The target is a Cro/CI family transcriptional regulator from Phenylobacterium sp., possibly a single domain of it. The site was a largely helical surface with exposed nonpolar side chains, and the binder was a 125-residue nanobody, numbered sequentially like the target.

Target sequence: MQRSMLLSLPKETSVNIDTAIQAVGGKAALARKLGVTHQAVCLWSSQGYAPPQRAIQIAELSGVPGIALVSPTFRQMVHALMGD

Starting nanobody: QVQLVESGGGSVQAGGSLRLSCAASGRTDSIALIAWFRQAPGKERENVAVIKWAGDRTYYAESVKGRFTISRDNAKNTVYLQMNSLKPEDTAVYYCAAFRTDSGTSIPASGFAYWGQGTQVTVSS

In silico complex, binder last:
């Protein structure tokens, strides 16, 4: 479910994997901090999300909430199971 | 901190069944969800099934619906994955993972913070 548009413009300037990449200083910087290839981070940026096993570490490094870093399908599943 | 130990993996012929177990210990009071993931060689880890720790809500990936069943034994802090009608494409290392809520925040962490070491499942044709 998307955020209410009442608060910001384009208000949900969506906090996502690219936000996290910028916060840590770029794709190469994130790759170094995680110990993964630059190609892996490029893939995550291209697809718009990171693998769920990486989300906690990326959140800690970037300050971006982990829920914003995982796929929309995974996010929807977590939301549905937690029951609001 | 939560420790997860998977067991029950092995080799089986196509059409066969296996039951995996994921035993949780430690700070289990903070677990919100337990999930099974699998990783085939050369592929990314993919979600297979999820169960809410304190309830009966479940989720299944489309590729396993109707064949796999996730369940929980409340008395043993153990989650099971019953795998029936196994196919060669189910061959993978199976991991359990725990998603917890962060105490003191209104936003739960979305990533799985704790992972087991995995158990190999091999399905031969």

In the starting model, nanobody CDR1 and CDR2 gathered around target M77, A80, L81 and M82. In CDR3, F99 met target V78 and F112 met target F74, while the framework covered target P52, Q53 and F74. All structures and outcomes here were computed, not measured. Each mutant was made from the baseline, the best design up to that point, and compared with it.

When G111N was applied, predicted binding went down. The CDR3 glycine had only grazed target A55, and the mutant could not be placed reliably, so the contacts offered no explanation.

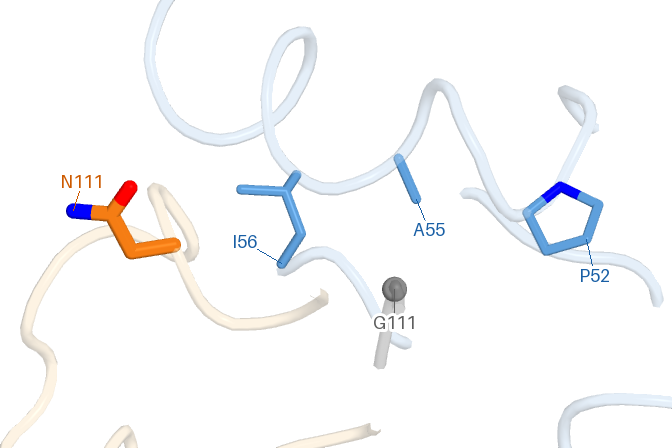
G111N laid onto the earlier pose, with the old side chain gray, the new one orange and target P52, A55 and I56 blue. Only one of the repeated predictions is pictured each time, with dashes for its possible hydrogen bonds; some don't hold up in repeat predictions, and the text doesn't count them.

With K52R/S110L/F112R, predicted affinity rose, and this mutant became the baseline. Binder S110 had hardly reached the target, whereas L110 nestled against target G66, I67, V70 and F74 in a shifted pose. Binder R52 leaned on target M82, and R112 gave up the phenylalanine's contact with target F74. Filling a nonpolar patch with leucine plausibly helped, although the replacements were not separated.

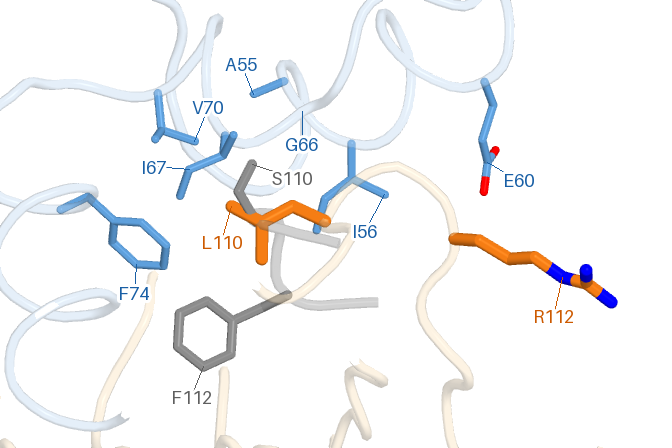
S110L and F112R near target E60, G66, I67, V70 and F74.

The predicted consequence of L33I/R57V/T58K was greatly weakened binding. No dependable pose emerged. Binder L33 had rested on target L81 and M82, R57 had hydrogen-bonded to the backbone of target A80, and T58 had been peripheral. Valine cannot make that side-chain bond, and isoleucine may have fitted poorly, but the blame could not be apportioned.

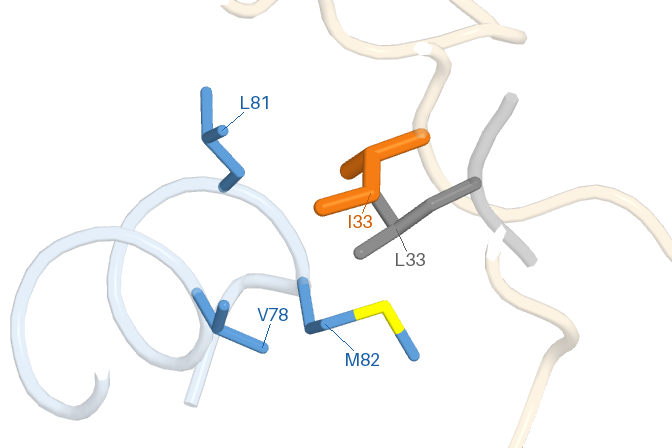
L33I beside target V78, L81 and M82.

Calculations indicated that I107N/L110N/G111P strongly disfavored complex formation. Binder I107 had lain against target I67 and H79, adjoining the patch covered by binder L110. The mutant's placement was uncertain, but the asparagines probably removed useful hydrophobic surface, and proline may have constrained the loop.

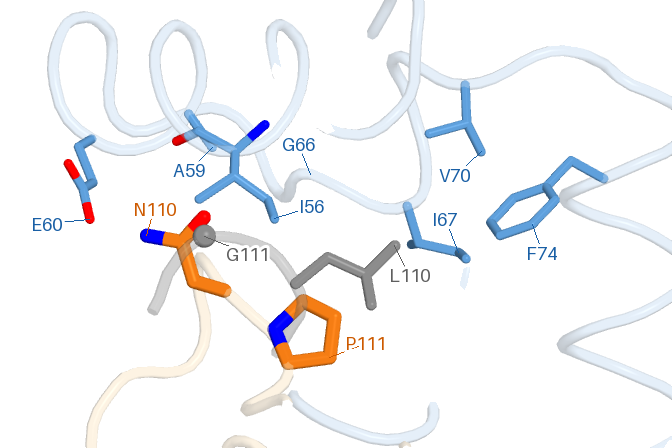
L110N and G111P near target I56, G66, I67, V70 and F74.

When L110N was applied alone, predicted binding fell sharply, again without a trustworthy pose. Asparagine is close to leucine in size but polar, which suggested that target I67, V70 and F74 needed a nonpolar partner.

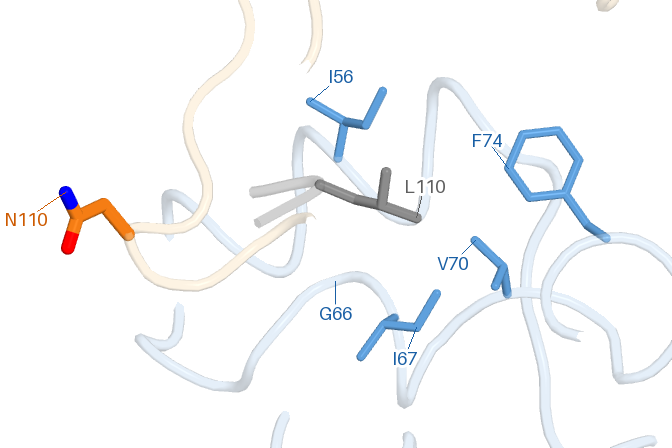
L110N laid onto the earlier pose, with target G66, I67, V70 and F74.

With S103E, computed affinity was higher than the baseline's, and the replacement was kept. Neither side chain at this CDR3 position touched the target consistently. Elsewhere, binder A109 gained backbone hydrogen bonds with target G66 and I67, binder Y59 reached target L81, and binder I107 left target I67. The benefit may have come indirectly, through the loop's conformation.

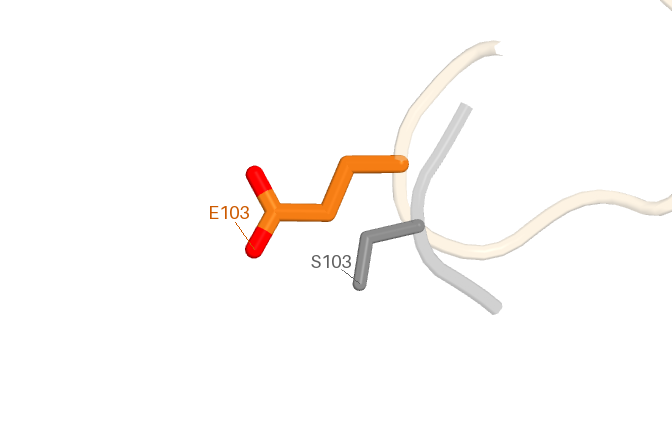
S103E, with no target residue close enough to draw.

The modelled consequence of F99Y was much weaker binding. Binder F99 had by now settled against target I56, and the mutant had no reliable pose. Tyrosine adds only a hydroxyl, so this spot may have lacked either room or a hydrogen-bonding partner for it.

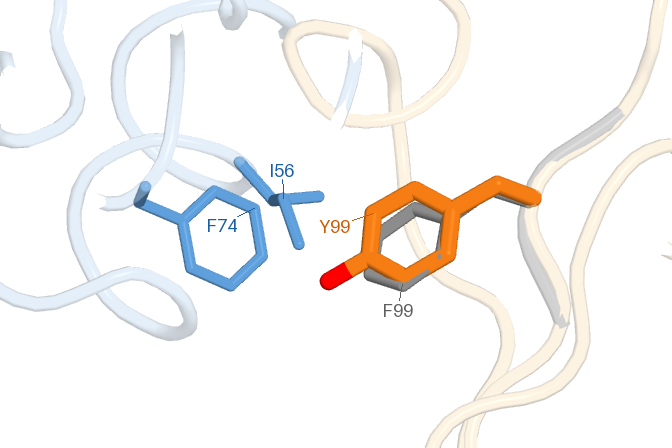
F99Y laid onto the earlier pose, with target I56 and F74.

Calculations indicated that A113Y heavily disfavored the complex. The small CDR3 alanine had also sat against target I56. A tyrosine ring was probably too bulky there, though the model was too uncertain to show it.

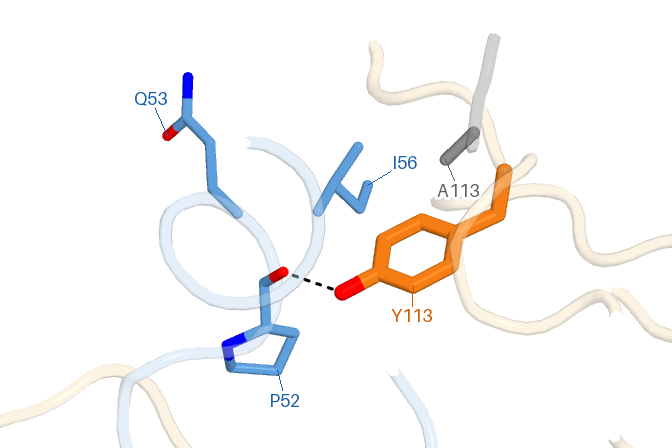
A113Y near target P52, Q53 and I56.

When R52P was introduced into CDR2, predicted binding dropped steeply, and no convincing pose remained. Proline lacks the reach that had let arginine lie against target M82, and it may also have distorted the binder's backbone.

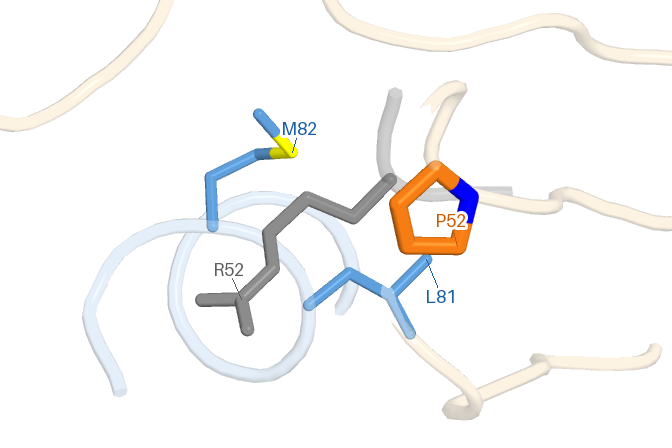
R52P beside target L81 and M82.

With R52K/E103S/T105S, predicted affinity was lowered. Binder K52 still met target M82, and binder positions 103 and 105 made no lasting contact before or after, so the contacts did not explain the decline. Undoing the helpful S103E was one possible cause.

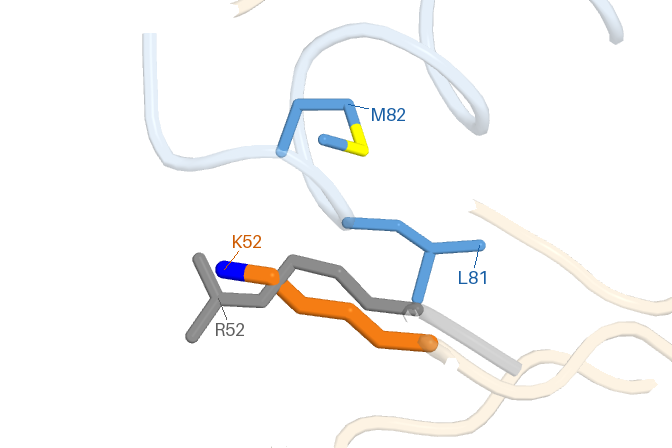
R52K beside target L81 and M82.

The computed consequence of Y59L was weakened binding. Leucine kept this CDR2 position's contacts with target M77 and L81, but binder A109 lost its backbone bonds to target G66 and I67. Binder F99 also traded target I56 for F74, and binder W115 picked up target P52. The tyrosine may have helped hold an orientation that suited CDR3.

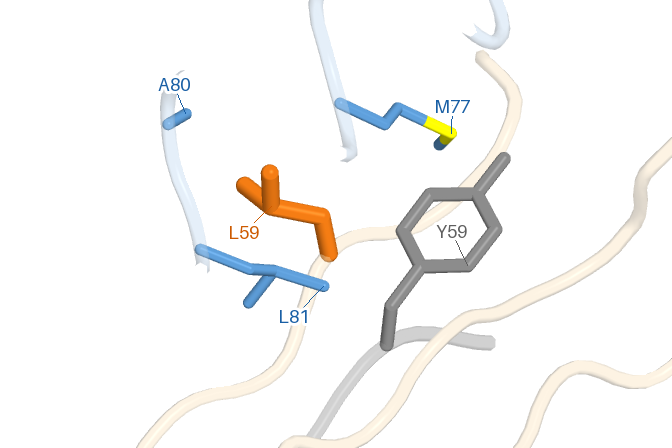
Y59L against target M77, A80 and L81.

Calculations indicated that S106K/I107A/L110F disfavored complex formation. Binder position 106 stayed marginal, while A107 lost the isoleucine's hold on target H79 and M82. Binder F110 remained on the nonpolar patch, reaching target V78 instead of V70. Binder W115 gained target I56, but binder L33 left target V78 and the A109 backbone bonds disappeared. Either the smaller residue at 107 or the larger one at 110 could have unsettled the loop.

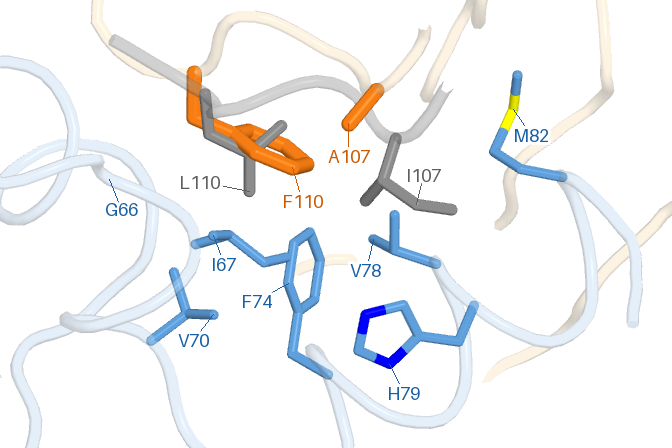
L110F and I107A with target I67, V70, F74, V78, H79 and M82.

When G111N was applied to the current baseline, predicted binding went up markedly, and the replacement was carried forward. Where glycine had only brushed the surface, asparagine hydrogen-bonded to the backbone of target G66, and framework E44 gained contact with target R54. The same replacement had hurt the starting design, so the intervening changes had probably brought position 111 within reach of its partner.

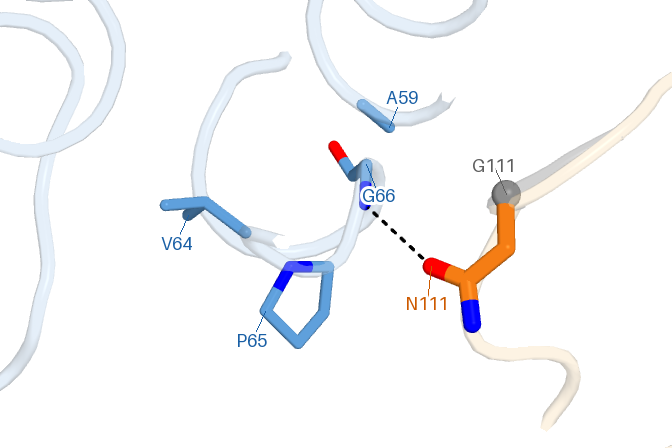
G111N near target A59, V64, P65 and G66.

With A113L, modelled affinity fell far below the baseline. Leucine still touched target I56, and binder F99 even gained target F74, so the contacts did not account for the loss. Together with A113Y, the result suggested a size limit that applied to aliphatic and aromatic side chains alike.

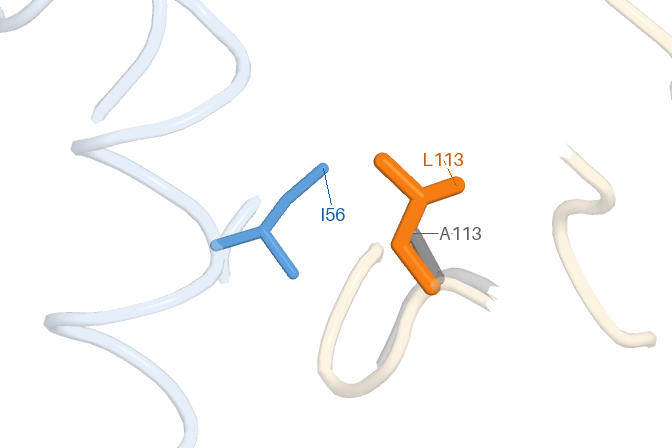
A113L against target I56.

The predicted consequence of V50W/R57T/I107V was severely weakened binding. The nanobody adopted a different pose, with W50 on target Q76, M77 and A80, whereas valine had met M77 and L81. Binder T57 lost the arginine's bonds to the backbone of target A80 and L81, and binder position 107 moved from target H79 and M82 to P52, I56 and I67. Added bulk and lost anchoring in CDR2 may have combined to displace the binder.

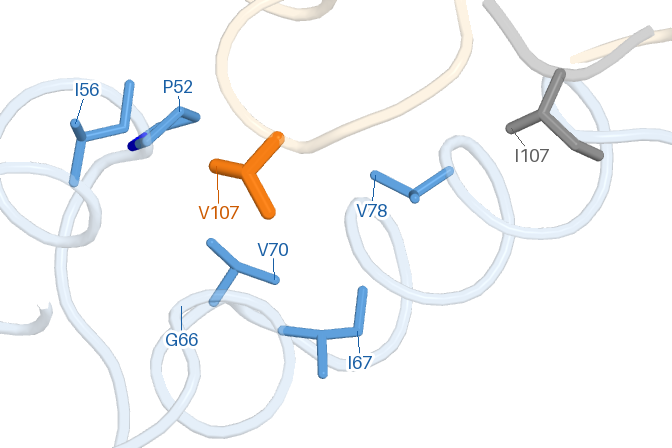
I107V with the old binder laid onto the new pose, near target P52, I56 and I67.

Calculations indicated that I107L/L110N/N111G strongly disfavored association, leaving the pose unresolved. The mutant repeated the damaging L110N and removed the side chain that had bonded to target G66. Those changes probably sufficed, so whether binder L107 could suit target H79 and M82 remained open.

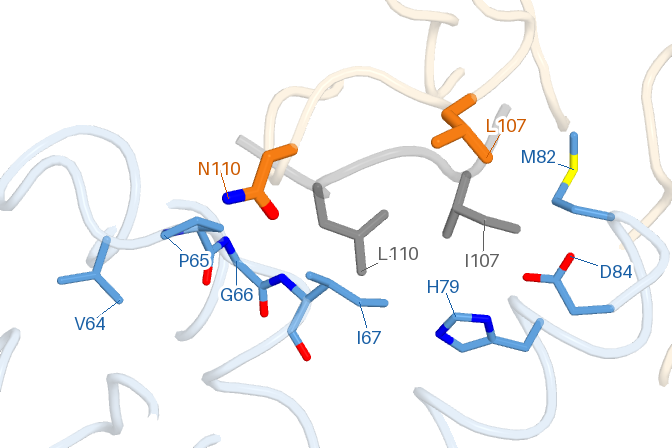
L110N and I107L laid onto the earlier pose, with target G66, I67, H79 and M82.

The best design carried K52R/S103E/S110L/G111N/F112R. It was predicted to bind far better than the starting nanobody, with a confidently modelled interface.

Its sequence: QVQLVESGGGSVQAGGSLRLSCAASGRTDSIALIAWFRQAPGKERENVAVIRWAGDRTYYAESVKGRFTISRDNAKNTVYLQMNSLKPEDTAVYYCAAFRTDEGTSIPALNRAYWGQGTQVTVSS

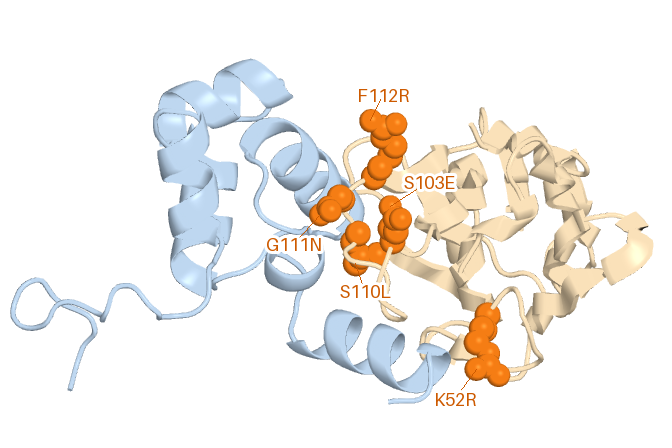
The whole final complex, with the target pale blue, the binder pale orange and side chains that differ from the start as orange spheres.

Overall, the predictions favored a binder that covered the target's nonpolar patches and hydrogen-bonded to the backbone beside them. In CDR3, that meant leucine at 110 against target I67, V70 and F74, the A109 backbone paired with target G66 and I67, and, once the loop was so placed, asparagine at 111 bonding to target G66. Target I56 was best served by binder F99 and a small residue at 113. Glutamate was preferred to serine at binder position 103 despite making no steady contact.

Around target M77 to M82, the favored design combined hydrophobic binder residues L33, V50, I107 and P108 with tyrosine at 59 and arginines at 52 and 57, the latter bonding to the target backbone. Of these, only positions 52 and 59 were varied alone. Framework F37, E44, R45 and W115 covered target P51 to R54, including a salt bridge from binder E44 to target R54, and were never varied.

The predictions argued against added polarity at binder positions 99 and 110, bulk at 113, proline at 52 and leucine at 59. They also supported revisiting a rejected polar replacement after the pose had shifted.